User: The target is a bacterial putative restriction endonuclease domain-containing protein, possibly a single domain of it: MQWQDICDDKLLQDLPYKIELNQWGQIVMSPAKIKHGFYQNRIGSLLEQLTTEGEAMIECAIQTADNVKVADVAWASDARADIILDEVFASVAPEICVEVLSASNTPKEMEFKKTLYFDAGAQEVWICDRHGNLTFFNQEQQLKTSNFVPDFPLQIKRRNQK

The starting design is an 88-residue minibinder: NDVTWEQMEVWVAEYEGYRLFVGKLRPENDDEDAEPEYSGAVLLFTLDGELLAEFPFTADELAEFDFNDKAASRAEAVRAADEYLASQ

The two are predicted to dock like this:
Amino acid sequence: MQWQDICDDKLLQDLPYKIELNQWGQIVMSPAKIKHGFYQNRIGSLLEQLTTEGEAMIECAIQTADNVKVADVAWASDARADIILDEVFASVAPEICVEVLSASNTPKEMEFKKTLYFDAGAQEVWICDRHGNLTFFNQEQQLKTSNFVPDFPLQIKRRNQK
Amino acid sequence: NDVTWEQMEVWVAEYEGYRLFVGKLRPENDDEDAEPEYSGAVLLFTLDGELLAEFPFTADELAEFDFNDKAASRAEAVRAADEYLASQ
Repeated sequence: MQWQDICDDKLLQDLPYKIELNQWGQIVMSPAKIKHGFYQNRIGSLLEQLTTEGEAMIECAIQTADNVKVADVAWASDARADIILDEVFASVAPEICVEVLSASNTPKEMEFKKTLYFDAGAQEVWICDRHGNLTFFNQEQQLKTSNFVPDFPLQIKRRNQK
Repeated sequence: NDVTWEQMEVWVAEYEGYRLFVGKLRPENDDEDAEPEYSGAVLLFTLDGELLAEFPFTADELAEFDFNDKAASRAEAVRAADEYLASQ
């Protein structure tokens, strides 16, 4: 199955699942959960608030070595946004790709997915755990802070948490 | 409360006014050191997305079946659907 076929399939698009493809062209479906969407929205909002260039986006489809994968949140510089915003799936990864952990992910699968995003051209991959804690990586190591967004918080909190 | 399939890696086909999913199904698993566990099944859906039937692969079928073979996977899904529909 091709990514365009998924985009045109109204029944698949109505299911409460995140949809990706694997190297065989099989559909990889993961249930959508409210807490996952909460972290996606907060991270995207913070990326827009804390950057003066580029574009933040939710559920960014990216061509990788393992077919099309969907980054839960992404930030692209203006230069990359100029390339990818009119594409059905990004031919080059945004500089920042964010994965919000869910029950469908293991640590080994997340290491593989980081490799896919870096190989596709990402410069940072962020992992948000189930408690809203962020870990930042470049291709070589874990970072203390993002090089693109140094003020990004290490934990996503609800507004009533003080 | 309800345990459902947390991830599916499937082929999708339409057949006789139904939608067939065939492939690997995996429950949620957080064990960082475990290999992913999966089962195999054909899932028969209405076009509106209601699950009508599930046809699990036996352990012997799972061990020998190549889920990456699209034509073989579709053929198995059609065979399971035909048996179900004939039994109605």

Where does it sit?

Reply: Its first strand pairs with the backbone of target Ile27 and Met29. Its second strand covers a hydrophobic patch formed by target Leu11, Leu12 and Leu15, and makes salt bridges to target Asp9 and Glu109. Every structure and outcome here is computed, and none is measured. Each candidate mutates the reference, meaning the best binder so far.

User: Binder Glu32 grazes target Pro107, and Asn68 rests on target Trp24. Before I order p.Glu32Asp with p.Asn68Asp, do they hurt binding?

Reply: Yes, predicted binding suffers, so the starting design remains the reference. Asp68 still meets target Trp24, but Asp32 has no stable contact, and binder Arg26 loses its hydrogen bond to the target Ser104 backbone. That indirect loss may contribute.

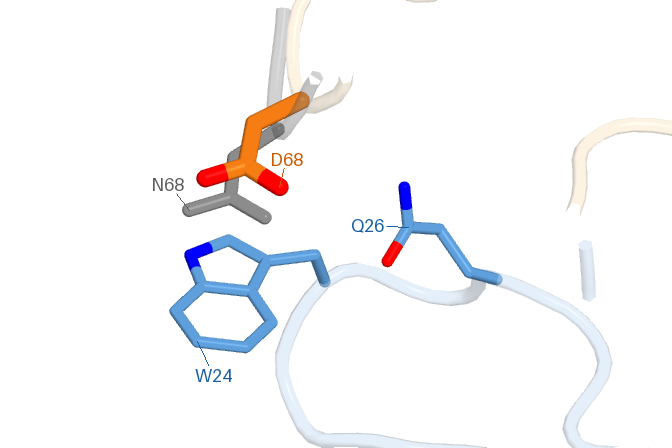
The p.Asn68Asp mutation near target Trp24 and Gln26, with the old side chain gray, the new one orange and target residues blue. Each close-up shows one of several predicted models, with close polar atoms joined by dashes; the text follows the consensus of the predictions, so the two can differ.

User: Binder Gln7 and Glu9 both lie against target Val28. Comment on whether p.Gln7Thr with p.Glu9His favours or disfavours binding.

Reply: The pair strongly disfavours predicted binding and is dropped. No reliable placement emerges, so contacts cannot explain why.

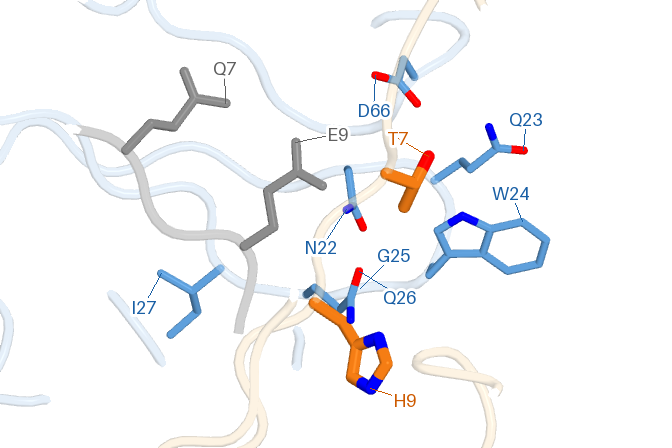
The p.Gln7Thr and p.Glu9His mutations overlaid on the reference pose, near target Asn22, Trp24, Gln26 and Ile27.

User: Binder Arg19 contacts target Asp9 and Leu11, Phe21 covers target Leu12, Leu15 and Met29, and Glu28 pairs with target Lys33. What happens with p.Arg19Leu, p.Phe21Ser and p.Glu28Asp?

Reply: Modelled binding gets much weaker, and the binder's position becomes uncertain. Losing both a salt bridge and an aromatic cover for the hydrophobic patch is a plausible cause. The reference stays.

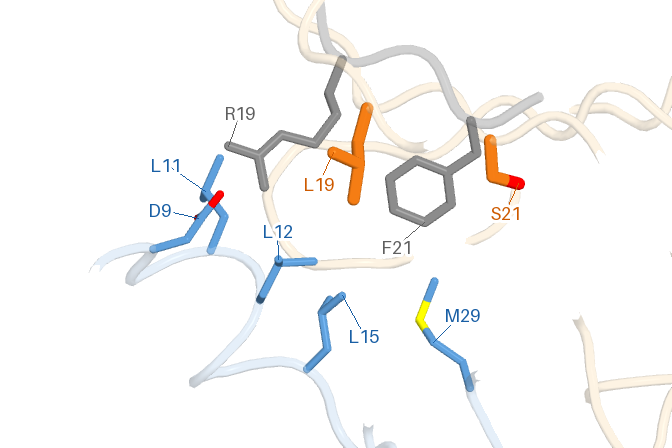
The p.Arg19Leu and p.Phe21Ser mutations with target Asp9, Leu11, Leu12, Leu15 and Met29.

User: Binder Trp5 brushes target Tyr17 and Pro31, Glu6 skims target Ala103 and Ser104, and Phe21 sits on the hydrophobic patch. Is complex formation favoured or disfavoured by p.Trp5Phe, p.Glu6Trp and p.Phe21Val?

Reply: Heavily disfavoured in the prediction, so none is kept. There is no trustworthy pose to inspect, but tryptophan may be too bulky at position 6, or valine too short at 21.

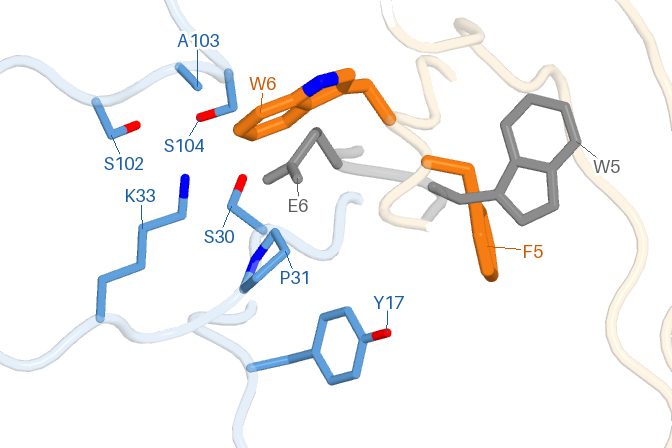
The p.Glu6Trp and p.Trp5Phe mutations overlaid on the reference pose, near target Tyr17, Pro31, Lys33 and Ser104.

User: Binder Glu6 makes only glancing contacts, the Phe67 backbone hydrogen-bonds to target Gln26, and Lys70 has no steady partner. Compared with the reference, do p.Glu6Phe, p.Phe67Tyr and p.Lys70Gln improve binding?

Reply: No, predicted binding declines sharply, and the reference stands. The placement is again unreliable. An aromatic at position 6 is a suspect, though not an isolated one.

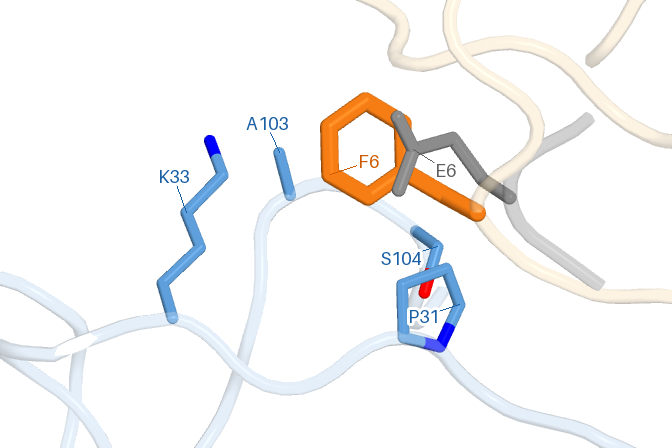
The p.Glu6Phe mutation with target Pro31, Lys33, Ala103 and Ser104.

User: Binder Phe21 covers the hydrophobic patch, while Phe67 and Asn68 meet target Gln26 and Trp24. Before I order p.Phe21Tyr, p.Phe67Met and p.Asn68Ser, do they hurt?

Reply: No, they are predicted to be essentially neutral, and the reference is unchanged. Tyr21 keeps target Leu12 and Met29 but not Leu15, and Ser68 still touches target Trp24. Met67 preserves the hydrogen bond, probably because it comes from the backbone.

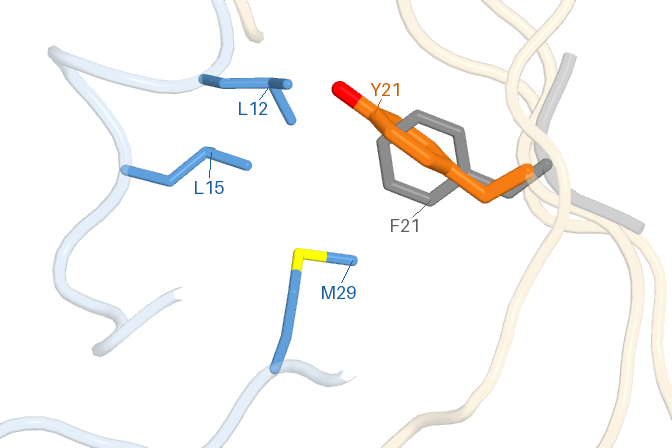
The p.Phe21Tyr mutation with target Leu12, Leu15 and Met29.

User: Binder Arg26 bonds to target Ser104 and Glu109, Glu32 grazes target Pro107, and Leu47 touches target Leu11. Do p.Arg26Gln, p.Glu32Val and p.Leu47Val favour or disfavour binding?

Reply: They greatly disfavour computed binding and are discarded. No dependable pose remains. Neutral glutamine cannot reproduce arginine's salt bridge, which may be part of the cost.

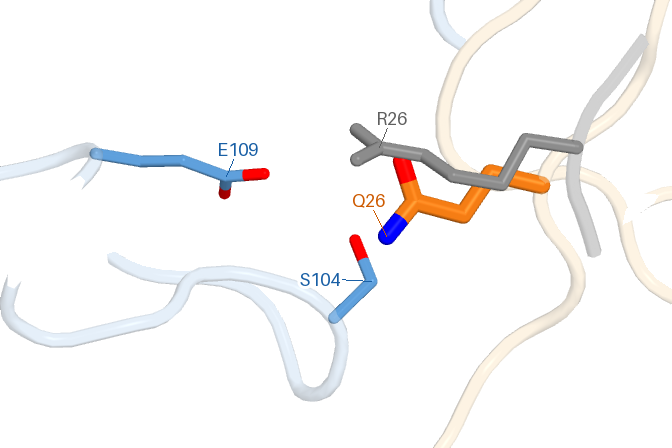
The p.Arg26Gln mutation with target Ser104 and Glu109.

User: Binder Glu6 skims target Ala103 and Ser104, and Val10 pairs backbones with target Ile27. What happens if we go with p.Glu6Val and p.Val10Ala?

Reply: Predicted binding improves, and this candidate becomes the reference. Val6 settles against target Ala103 and Ser104, Ala10 keeps the backbone bond, and binder Trp5 now packs against target Met29 and Pro31. Binder Met8 loses target Tyr17, and Glu28 loses its salt bridge. Compact, strand-friendly valine may seat this end better, but the two mutations share the credit.

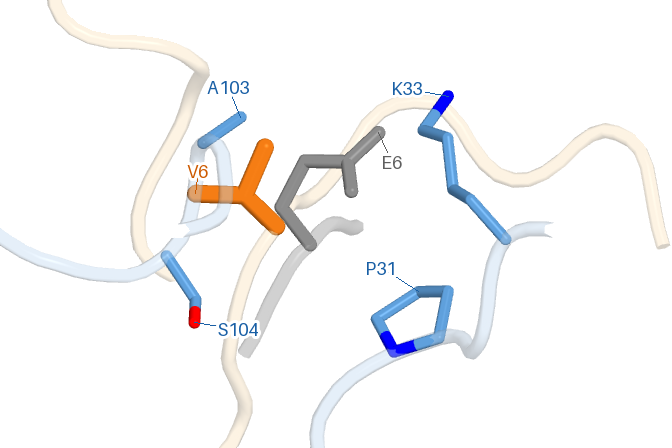
The p.Glu6Val mutation with target Pro31, Lys33, Ala103 and Ser104.

User: Binder Trp5 now covers target Tyr17, Met29 and Pro31, with Val6 on target Ala103 and Ser104. Is complex formation favoured or disfavoured by p.Trp5Tyr and p.Val6Tyr?

Reply: Disfavoured, as modelled, so neither is kept. Tyr5 retains only target Pro31, and Tyr6 makes just fleeting contacts. The lost packing seems to outweigh the return of binder Glu28's salt bridge.

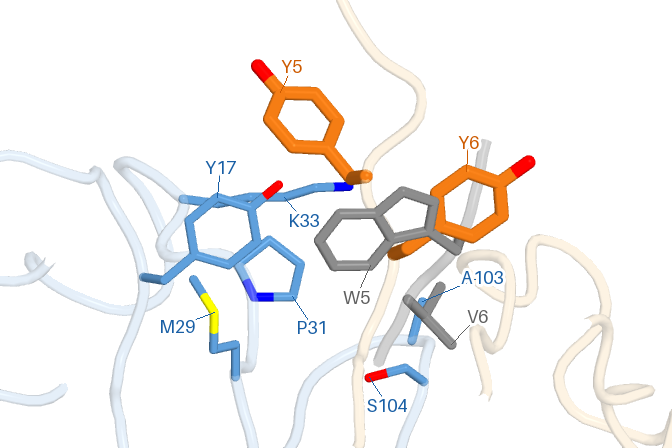
The p.Val6Tyr and p.Trp5Tyr mutations with target Tyr17, Met29, Pro31, Ala103 and Ser104.

User: Binder Asn1 touches target Pro16, Ala10 pairs with target Ile27, and Trp11 lies on target Trp24 and Gln26. Does the p.Asn1Tyr, p.Ala10Tyr and p.Trp11Thr version bind better than the reference?

Reply: No, expected binding falls steeply, and the reference holds. Without a credible pose the cause is uncertain: tyrosine might crowd the paired strands, and threonine lacks tryptophan's broad surface.

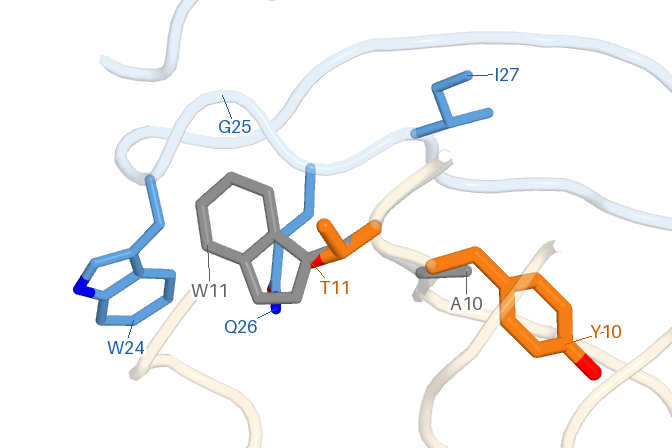
The p.Ala10Tyr and p.Trp11Thr mutations with target Trp24, Gly25, Gln26 and Ile27.

User: Binder Asn1 meets target Pro16, and Arg26 holds target Ser104 and Glu109. Before p.Asn1Tyr and p.Arg26His go on the order sheet, do they hurt?

Reply: Yes, predicted binding suffers badly, so both are dropped. Neither new residue keeps a stable target contact. Histidine is shorter than arginine and mostly uncharged, so it probably cannot serve the same partners.

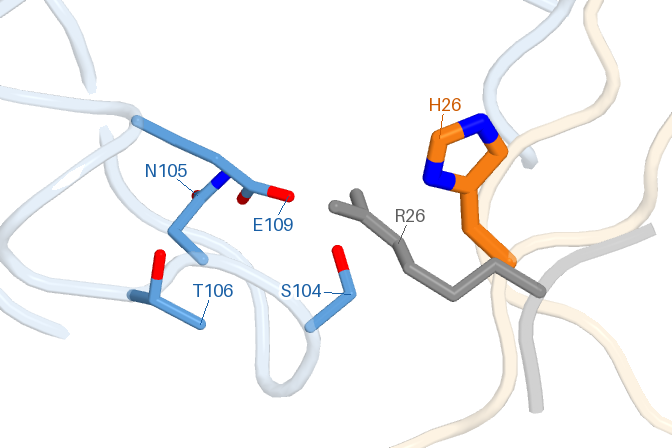
The p.Arg26His mutation with target Ser104, Asn105, Thr106 and Glu109.

User: Binder Met8 packs and pairs backbones with target Met29, while Arg26 bridges to target Glu109. Comment on whether p.Met8Ile with p.Arg26Asp favours or disfavours binding.

Reply: It strongly disfavours modelled binding, and the reference stays. Ile8 preserves both interactions, although binder Trp5 loses target Met29. Asp26 puts a negative charge beside target Glu109, likely turning attraction into repulsion.

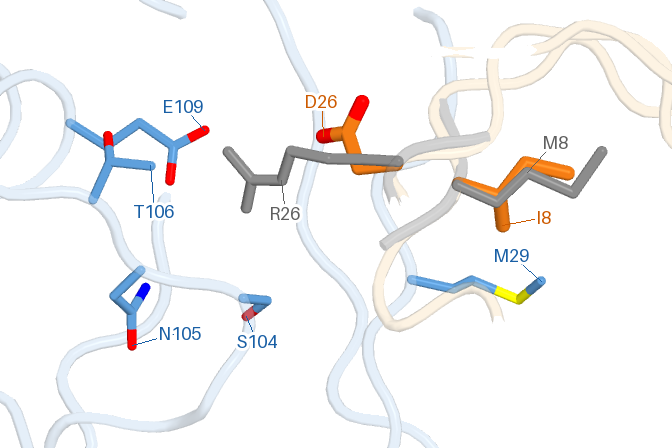
The p.Met8Ile and p.Arg26Asp mutations with target Met29, Ser104 and Glu109.

User: Binder Trp5 covers target Tyr17, Met29 and Pro31, Val12 touches target Met1 and Ile27, and Asn68 meets target Trp24. What happens with p.Trp5Phe, p.Val12Met and p.Asn68Arg?

Reply: Computed binding improves, making this the reference. Phe5 keeps the same partners, and Met12 lies against target Leu12 and Ile27. Arg68 stays on target Trp24 and adds a hydrogen bond to target Gln26, while binder Trp11 leaves target Trp24. Methionine's reach into the hydrophobic patch and the added bond may both help, but no mutation is tested alone.

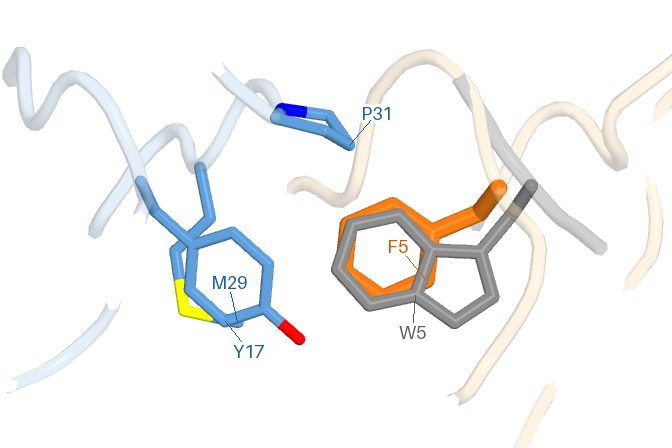
The p.Trp5Phe mutation with target Tyr17, Met29 and Pro31.

User: Binder Met12 and Phe21 now share the hydrophobic patch, and Arg68 holds target Trp24 and Gln26. Is complex formation favoured or disfavoured by p.Met12Ala, p.Phe21Met and p.Arg68Asn?

Reply: Strongly disfavoured in the prediction, so the reference stands. Ala12 hardly reaches the target, Met21 touches target Ile27 and Met29 but none of the leucines, and Asn68 lacks the hydrogen bond. Uncovering the patch is a likely contributor.

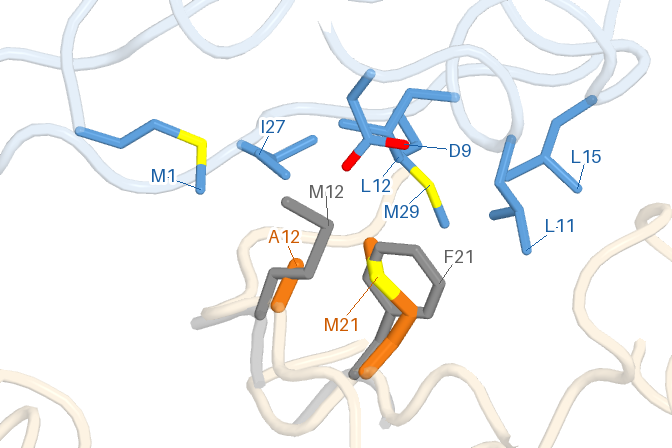
The p.Phe21Met and p.Met12Ala mutations with target Leu11, Leu12, Leu15, Ile27 and Met29.

User: Binder Ala10 pairs with target Ile27, and Trp11 rests on target Gln26. Against the reference, does p.Ala10Ser with p.Trp11Tyr improve binding?

Reply: No, predicted binding declines greatly, and neither is kept. Ser10 still bonds to the target Ile27 backbone, but Tyr11 has no lasting contact, and binder Arg68 loses its hydrogen bond. The smaller ring may support this edge poorly, although serine could also contribute.

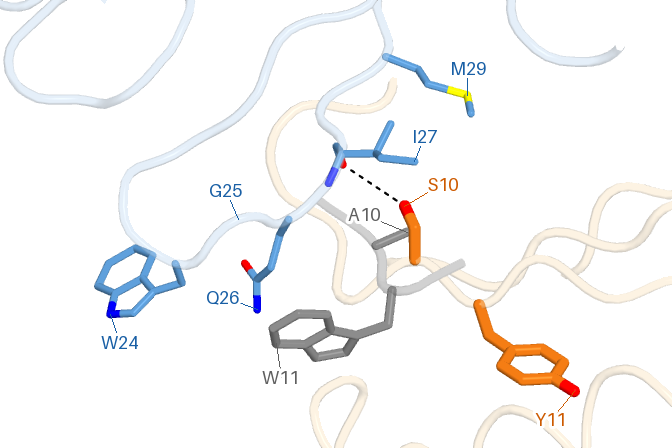
The p.Ala10Ser and p.Trp11Tyr mutations with target Trp24, Gln26 and Ile27.

User: Binder Gln7 and Glu9 flank target Val28 and hydrogen-bond to target Glu109 and Asn22, respectively. Binder Glu32 has no steady partner. Before I order p.Gln7Arg, p.Glu9Arg and p.Glu32Gln, do they hurt?

Reply: Yes, modelled binding suffers, and the reference remains. Arg7 gains a salt bridge to target Glu109, Arg9 loses the bond to target Asn22, and Gln32 stays free. Binder Trp11 and Met12 gain packing, but Phe21 and Phe45 leave target Leu15, and binder Arg68 loses its hydrogen bond. The long arginines may shift the interface at a cost the new bridge cannot repay.

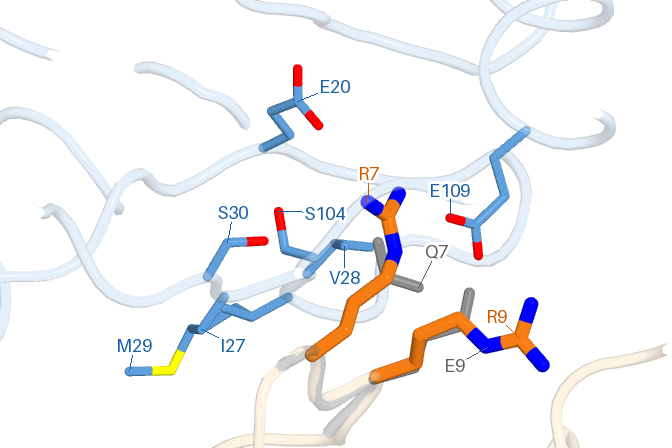
The p.Gln7Arg and p.Glu9Arg mutations with target Glu20, Val28 and Glu109.

User: Binder Val6 touches target Ser104, Glu9 bonds to target Asn22, and Glu28 pairs with target Lys33. Do p.Val6Asp, p.Glu9Asp and p.Glu28Ser favour or disfavour binding?

Reply: Neither: predicted binding is about level, so the reference is retained. Asp6 adds a hydrogen bond to target Ser104, and binder Trp11 regains target Trp24. On the binder, Asp9 barely reaches its neighbours across the interface, Ser28 has no stable partner and Arg68 loses its hydrogen bond. Gains and losses may cancel.

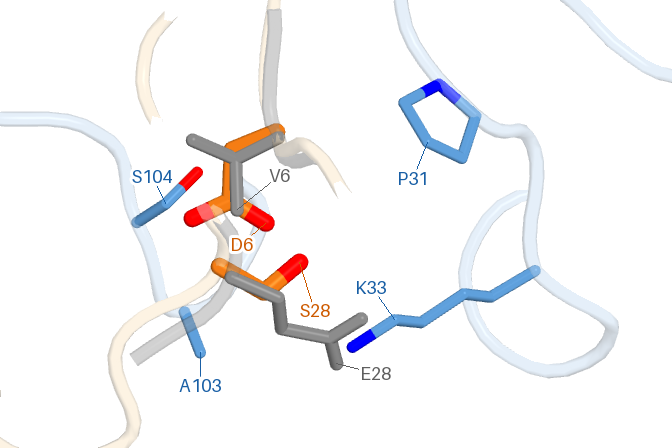
The p.Val6Asp and p.Glu28Ser mutations with target Pro31, Lys33, Ala103 and Ser104.

User: Which design is best overall?

Reply: The one carrying p.Trp5Phe, p.Glu6Val, p.Val10Ala, p.Val12Met and p.Asn68Arg. It is predicted to bind far better than the start, with a confidently modelled interface.

Its sequence is: NDVTFVQMEAWMAEYEGYRLFVGKLRPENDDEDAEPEYSGAVLLFTLDGELLAEFPFTADELAEFDFRDKAASRAEAVRAADEYLASQ

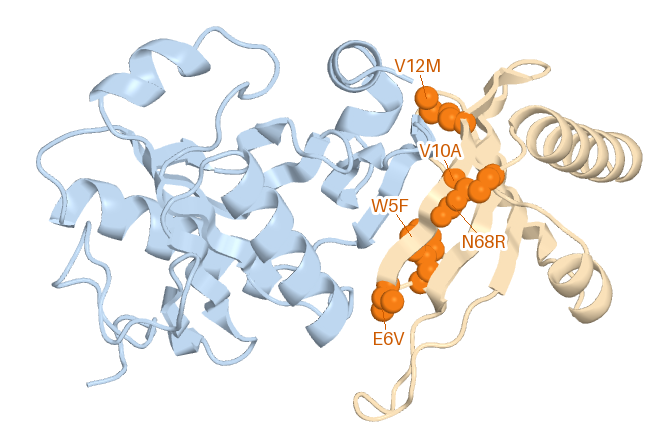
The whole final complex, with the target pale blue, the binder pale orange and side chains that differ from the start as orange spheres.

User: What does this target want from a binder?

Reply: The predictions favour a strand whose positions 8 and 10 pair with the backbone of target Met29 and Ile27. Since mutations come in groups, side-chain preferences are inferences. Along that binder strand, they point to phenylalanine or tryptophan at 5, a compact residue at 6, Gln7 and Glu9 over target Val28, alanine at 10 and tryptophan at 11.

They also favour binder Met12 and an aromatic at 21 over the target's leucine patch, with Arg19 facing target Asp9 and Arg26 reaching target Ser104 and Glu109. Binder positions 28, 67 and 68 look more tolerant. The changes to avoid, judging by predicted binding, are aromatics at 6, smaller side chains at 11, stripping the hydrophobic cover at 12 and 21, and replacing Arg26, since every candidate without it fares far worse.